# Side-chain swaps in a nanobody against a galectin

The target, a mammalian galectin: MASENLTVPHKATCPEGLRPGSVVRLRGVVPQEAARFHVNFLCGEEAGADTALHFNPRMDTGEVVFNSFEGGSWKKEERGRGLPFRRGEPFDLLLIAADDGYKVVIGDAEYHRFAHRVPPQRVRGLEVGGDVLLQAVRIF

The starting nanobody: QVQLQESGGGLVQAGGSLRLSCVASGRSISDYAMVWFRQAPGKERKFVAAILNDVTIYAESVKGRFTISRDNAKNTVHLQMNSLKPEDTAVYYCHSINFDTEEKYWGKGTQVTVSS

Predicted structure:
Amino acid sequence: MASENLTVPHKATCPEGLRPGSVVRLRGVVPQEAARFHVNFLCGEEAGADTALHFNPRMDTGEVVFNSFEGGSWKKEERGRGLPFRRGEPFDLLLIAADDGYKVVIGDAEYHRFAHRVPPQRVRGLEVGGDVLLQAVRIF
Amino acid sequence: QVQLQESGGGLVQAGGSLRLSCVASGRSISDYAMVWFRQAPGKERKFVAAILNDVTIYAESVKGRFTISRDNAKNTVHLQMNSLKPEDTAVYYCHSINFDTEEKYWGKGTQVTVSS
Repeated sequence: MASENLTVPHKATCPEGLRPGSVVRLRGVVPQEAARFHVNFLCGEEAGADTALHFNPRMDTGEVVFNSFEGGSWKKEERGRGLPFRRGEPFDLLLIAADDGYKVVIGDAEYHRFAHRVPPQRVRGLEVGGDVLLQAVRIF
Repeated sequence: QVQLQESGGGLVQAGGSLRLSCVASGRSISDYAMVWFRQAPGKERKFVAAILNDVTIYAESVKGRFTISRDNAKNTVHLQMNSLKPEDTAVYYCHSINFDTEEKYWGKGTQVTVSS
């Protein structure tokens, strides 16, 4: 038996930042007992570095929370409509940088748009953590 | 292997329109993200528009004027360019990305020149 799941928490670097047209793709499975997981677009490696996008599906509360961490504090939470993740099921997630924000695509449907609060060019890496079986993470 | 061939460039007066085509050969583009880039003389290559499945993305400088579309049956992606401006003058490149295999391909480009 061979499995190629990625270790979670997972970190990847993005040394040139994100630009309009950049795509971050995640494929994985939500575990049967999952509470929540997150994807952070980080502007640095230091503790307290700004987070341009915090994307947080919450199976335990039935919502997806979006936020940014700027200058040492979390900002205004946004919530998408519904929860397009199911415990025990695979997902294919695209986080697409457009000029005005991130377009979030799950499967073949646009789920949400998160306006840029921090310039995407400042992003230097990403981190995926929490209750997720992560199969692939790619930055295009 | 995928080969990309752009066409439809040329000389047009400001305010005019052009329709670029990019025909792919080798494999179906239905599983690829298709992207247009442009490069003005002496400048770096810049993103113009992309189509990923049915999601479209545009650079702010072209939003509302350019429309990207694709015809999977003809293995072709199009860029409809309206209300052209002299600053749209560039070589336009077609680019394809397969997210599963990470294969990336570039066309050779087509010149668009917008005169005032």

The site lies on the target's strands and neighbouring loops. It includes hydrophobic V23, L94, I96 and F140, basic R25, K103 and R138, and acidic D92, D99, D100 and D108. The binder meets it with its CDR2 and CDR3 loops and some framework residues. Numbering is sequential along each chain, with no antibody scheme applied.

All structures and outcomes here are computed predictions, not measurements. Each step changes the incumbent, the best design so far, and is judged against it.

## Step 1: I to Y at position 97, F to I at position 99

Q: What verdict would you give these CDR3 swaps?

A: Unfavourable; predicted binding goes down. In the incumbent, both residues lie against the target's F140, and F99 also touches its V23 and R25. The variant cannot be placed reliably, so its contacts are unknown and neither swap can be singled out. The incumbent stays.

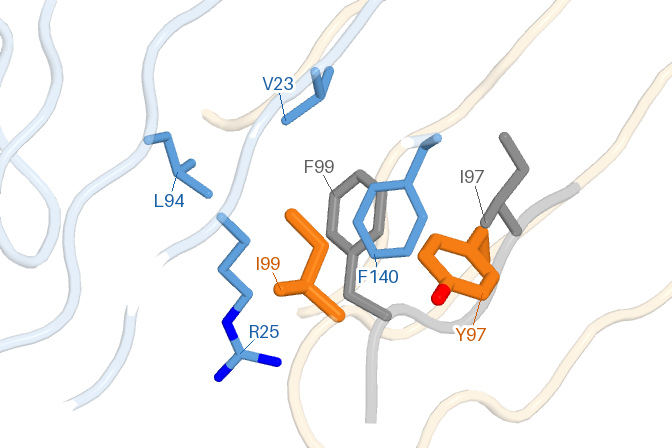
I to Y at position 97 and F to I at position 99 near target V23, R25, L94 and F140, with old side chains gray, new ones orange and target residues blue. The close-ups each come from a single predicted structure, whose polar contacts are dashed; the text goes by what most predictions agree on, which may be fewer bonds.

## Step 2: A to S at position 59, F to Y at position 99

Q: Would this pair be expected to raise or lower binding?

A: Lower it, most likely. Each swap adds a hydroxyl, one in CDR2 where A59 grazes the target's D99, the other on the CDR3 ring beside the target's V23 and F140. Burying a hydroxyl can be costly, but no dependable pose emerges to test that idea. Both are dropped.

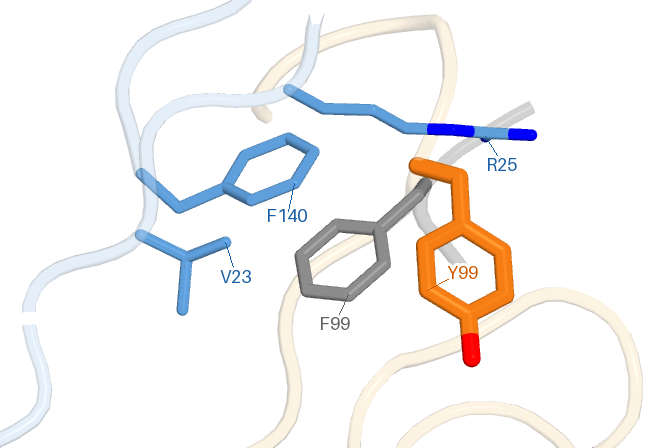
F to Y at position 99, with target V23, R25 and F140.

## Step 3: L to I at position 52

Q: What does this CDR2 swap do to affinity?

A: It is predicted to raise it. The binder's L52 has no lasting contact, whereas I52 rests against the target's I96. Isoleucine is the same size but branches nearer the backbone, which probably suits this hydrophobic surface better. The variant becomes the incumbent.

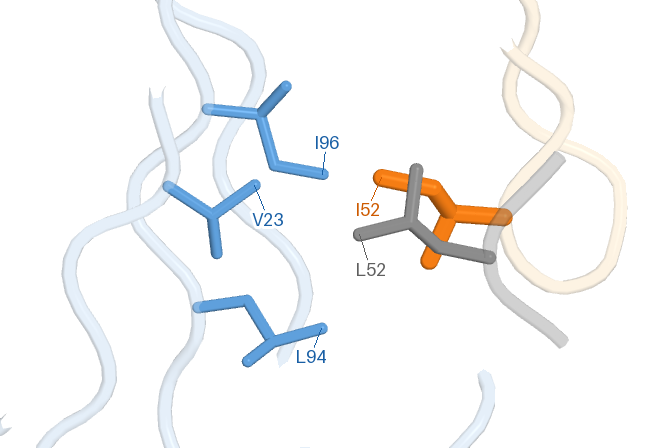
L to I at position 52, with target V23, L94 and I96.

## Step 4: F to L at position 99, E to I at position 102

Q: Is this CDR3 variant a weaker or stronger partner?

A: Weaker, the prediction suggests. The incumbent's F99 covers the target's V23, R25, L94 and F140 and makes a backbone hydrogen bond with R25. Its E102 forms a salt bridge with the target's R138, which isoleucine cannot do. That loss may matter, but the swaps come together and yield no trustworthy pose. Neither is kept.

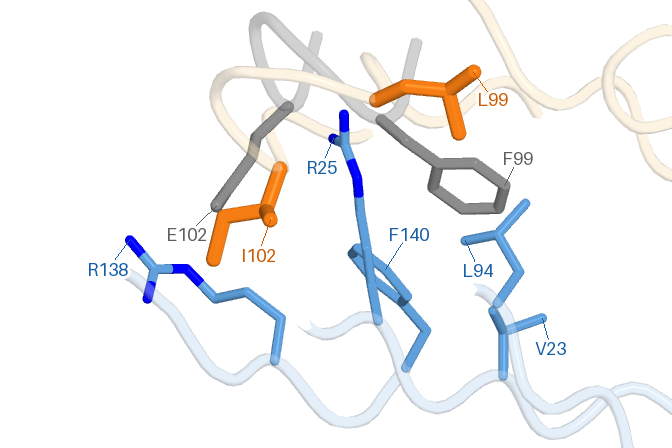
F to L at position 99 and E to I at position 102, with target V23, R25, L94, R138 and F140.

## Step 5: T to Q at position 56

Q: Does this CDR2 swap improve binding?

A: No, it is predicted to be roughly neutral. The binder's T56 makes a backbone hydrogen bond with the target's K103, while Q56 has no stable contact. The binder's N53 meanwhile gains a hydrogen bond to the target's D108, perhaps offsetting the loss. T56 stays.

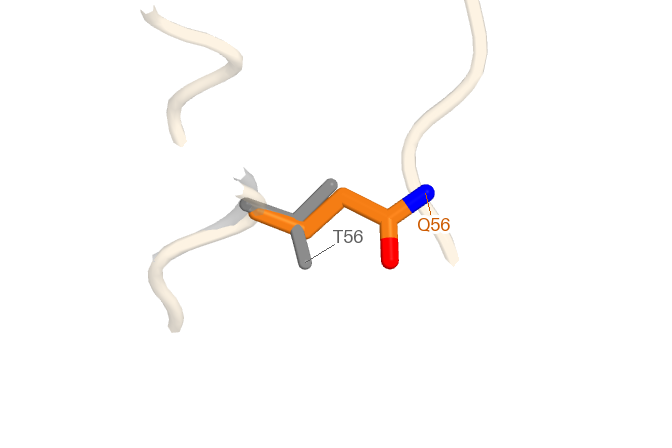
T to Q at position 56, with the old binder laid onto the new pose and no target residue near enough to draw.

## Step 6: I to G at position 52

Q: I need a binder at least as good as the incumbent. Does this variant clear that bar?

A: No, its predicted binding falls far short. Glycine removes the side chain that meets the target's I96, and no convincing pose remains. Lost hydrophobic packing and a floppier CDR2 are both plausible causes. I52 stays.

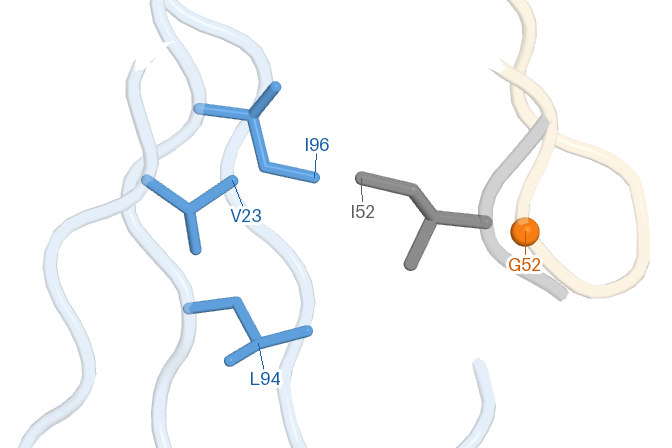
I to G at position 52, with the variant laid onto the earlier design's pose beside target V23, L94 and I96.

## Step 7: N to R at position 53

Q: How would you judge this CDR2 swap?

A: Favourable; computed binding goes up. N53 only brushes the target's V105, G107 and D108. The longer R53 forms a salt bridge with the target's D92, lies against L94 and hydrogen-bonds to the backbone of G107. The binder's E60 also gains a backbone hydrogen bond with the target's D99. These gains apparently outweigh bringing a positive charge near the target's R25. R53 is carried forward.

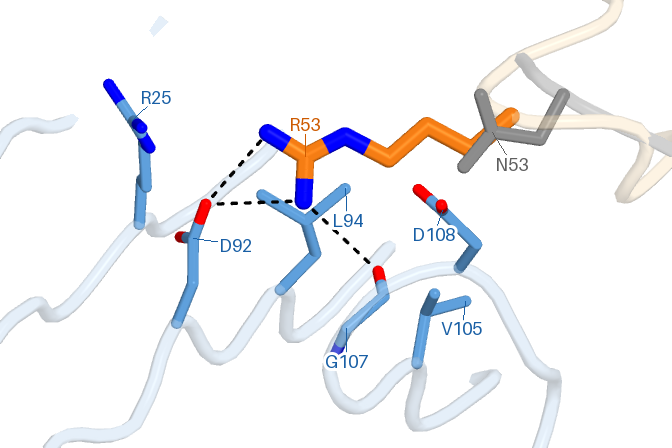
N to R at position 53, with target R25, D92, L94, V105, G107 and D108.

## Step 8: D to R at position 54, I to V at position 57

Q: Should these CDR2 swaps raise or lower binding?

A: Raise it, according to the prediction. D54 has no regular partner, and R54 just reaches the target's D108. The smaller V57 keeps I57's contact with the target's A98 but leaves its I96. Reversing the charge near an acidic residue may help, though these modest contact changes do not show which swap is responsible. Both join the incumbent.

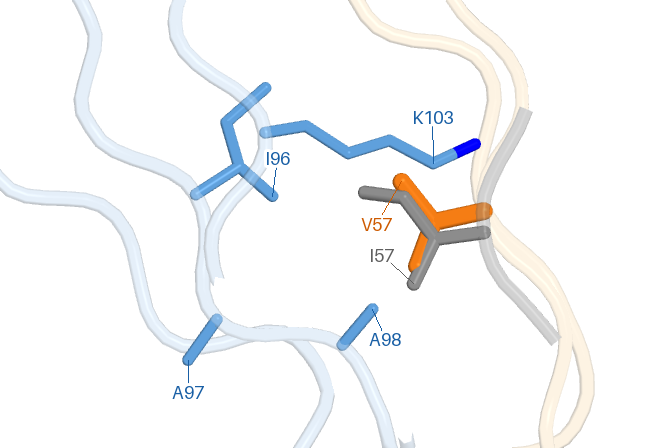
I to V at position 57, with target I96, A97, A98 and K103.

## Step 9: Y to F at position 58

Q: What happens to affinity with this CDR2 swap?

A: Predicted affinity barely moves. Either ring only skims the target's D99, so the tyrosine hydroxyl seems to contribute little. The incumbent keeps Y58.

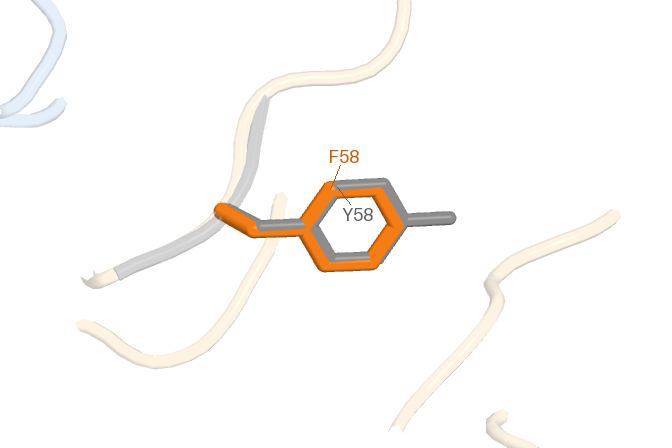
Y to F at position 58, with no target residue near enough to draw.

## Step 10: I to L at position 52, V to I at position 57

Q: Does restoring these starting CDR2 residues make a weaker or stronger partner?

A: Weaker, as modelled. L52 touches the target's L94 as well as I96, while I57 trades V57's contact with the target's A98 for I96 and K103. The contacts alone do not explain the decline. It agrees with the preference for I52 in step 3, but the swaps cannot be separated here. Both are discarded.

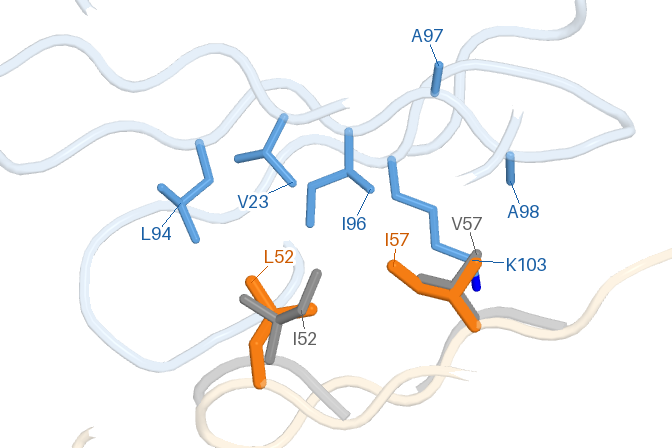
I to L at position 52 and V to I at position 57, with target V23, L94, I96, A97, A98 and K103.

## Step 11: A to K at position 33

Q: Does this CDR1 swap improve binding?

A: Yes, in the prediction. A33 makes no sustained contact, but K33 hydrogen-bonds to the backbone of the target's G21 and F140. Lysine's reach and charged tip probably suit the carbonyl oxygens there. The binder's I52 also gains the target's V23 and its V57 gains P20, while its V55 loses V105. This is the new incumbent.

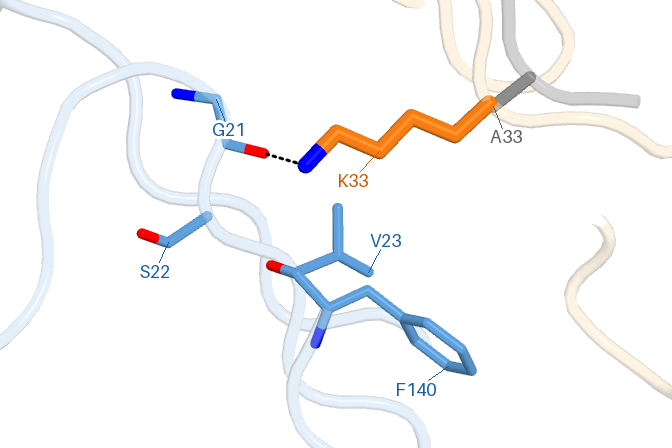
A to K at position 33, with target G21, S22, V23 and F140.

## Step 12: I to L at position 97, D to S at position 100

Q: Is this CDR3 variant at least as good as the incumbent?

A: No, predicted binding falls short. L97 meets the target's F140 just as I97 does. The binder's D100, however, forms a salt bridge with the target's R25, which neutral S100 hardly reaches. The lost charge pair is a plausible cause, though neither swap is tested alone. Neither is kept.

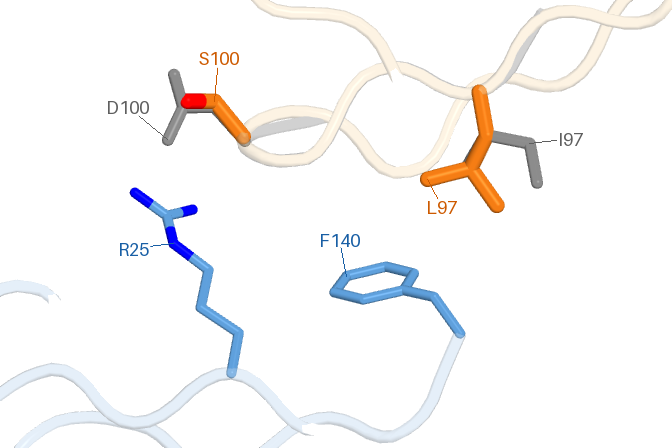
I to L at position 97 and D to S at position 100, with target R25 and F140.

## Step 13: I to F at position 52

Q: What is your verdict on this swap?

A: Very unfavourable; predicted binding drops sharply. F52 keeps the target's V23 and I96 and adds L94, while the binder's R53 loses its own contact with L94. The binder's D100 gains a backbone hydrogen bond with the target's R138, yet the design still suffers. The ring may crowd its CDR2 neighbour. I52 stays.

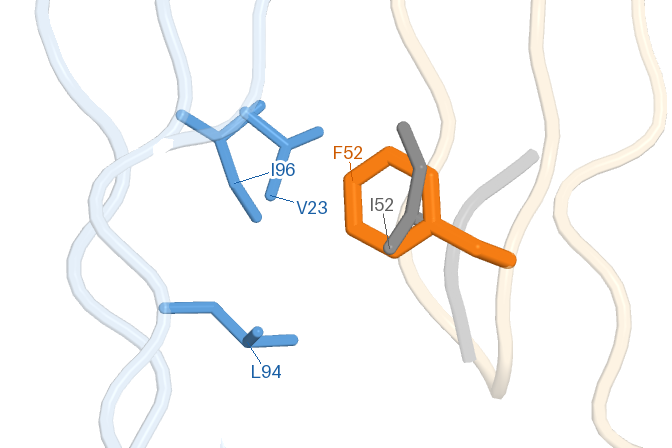
I to F at position 52, with target V23, L94 and I96.

## Step 14: F to W at position 99

Q: Would you expect this swap to raise or lower binding?

A: Lower it, most likely. W99 keeps the target's F140 and reaches L94, but gives up F99's contact with V23 and its backbone hydrogen bond with R25. The binder's V55 also loses the target's K103. The larger ring may shift CDR3 out of place. F99 stays.

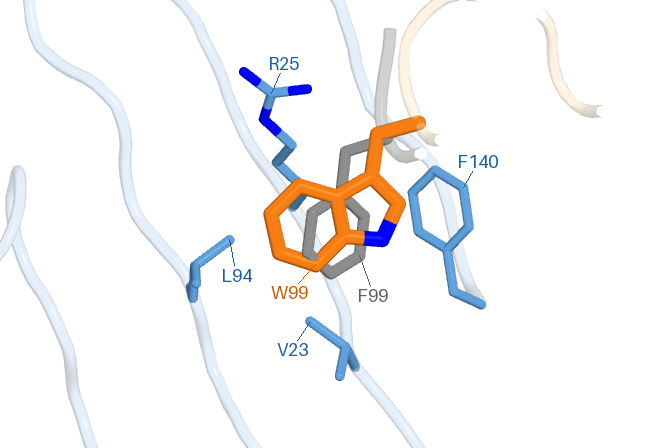
F to W at position 99, with target V23, R25, L94 and F140.

## Step 15: F to T at position 99

Q: What does this swap do to affinity?

A: It leaves predicted affinity about the same. T99 loses the target's V23 but retains F140 and the backbone hydrogen bond with R25, and its hydroxyl also bonds to R25. That polar contact may compensate for the missing ring.

Elsewhere, the binder's D100 switches its salt bridge from the target's R25 to R27. The binder's K33 settles against the target's F140 as E102 leaves it, and V57 gains the target's G21. The incumbent is unchanged.

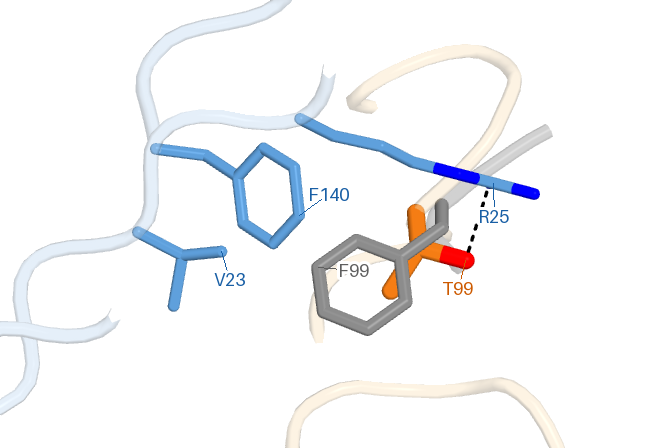
F to T at position 99, with target V23, R25 and F140.

## Step 16: E to R at position 102

Q: Is this CDR3 variant a weaker or stronger partner?

A: Much weaker, the prediction indicates. E102 pairs with the target's R138 and touches F140. R102 lies against R138 instead, so repulsion probably replaces attraction. The binder's K33 gains packing on the target's F140, but its V55 loses K103 and its F99 loses V23. E102 stays.

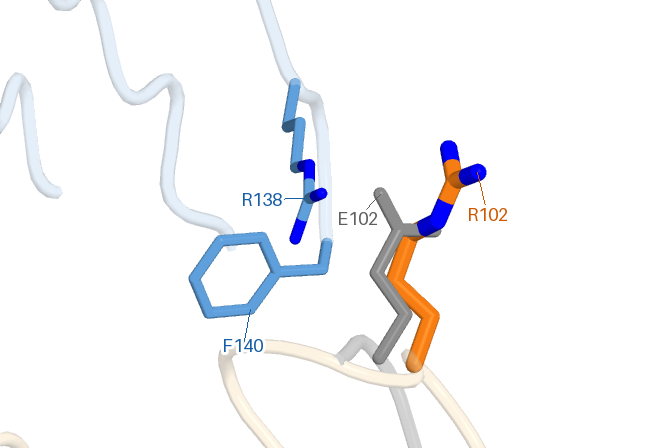
E to R at position 102, with target R138 and F140.

## The resulting design

The best design overall comes from step 11: QVQLQESGGGLVQAGGSLRLSCVASGRSISDYKMVWFRQAPGKERKFVAAIIRRVTVYAESVKGRFTISRDNAKNTVHLQMNSLKPEDTAVYYCHSINFDTEEKYWGKGTQVTVSS

It carries A to K at position 33, L to I at 52, N to R at 53, D to R at 54 and I to V at 57. Its interface is modelled with confidence, and its predicted binding is far better than the starting nanobody's.

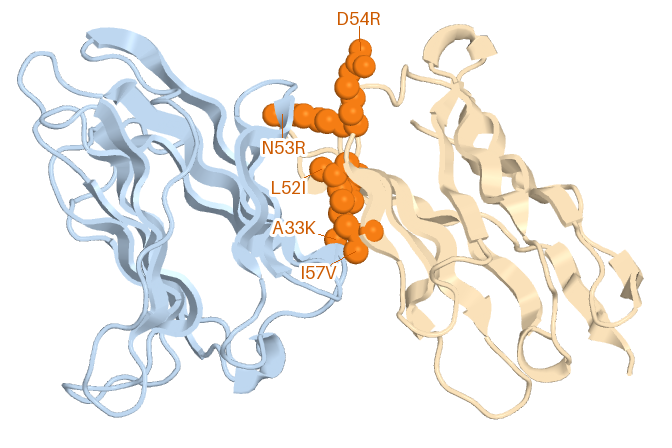
The whole final complex, with the target pale blue, the binder pale orange and side chains that differ from the start as orange spheres.

## What this target wants

The predictions favour a medium-sized hydrophobic side chain at binder position 52, against the target's V23 and I96. Isoleucine does best, while glycine and phenylalanine are costly. They also favour long, basic side chains at 33, reaching the target's backbone at G21 and F140, and at 53, pairing with its D92. R54 and V57 are supported only as a pair.

In CDR3, the predictions favour an acid at 102 facing the target's R138 and, less certainly, one at 100 facing its R25. The binder's I97 and F99 cover the target's F140. Position 99 need not be aromatic, since threonine does about as well, and both residues preserve the backbone bond with R25.

The binder's framework adds F47 against the target's P20 and G21, and K63 paired with the target's D100, though neither is varied. Positions 56 and 58 tolerate the swaps tried. The main things to avoid are stripping or enlarging the side chain at 52, tryptophan at 99 and a positive charge at 102.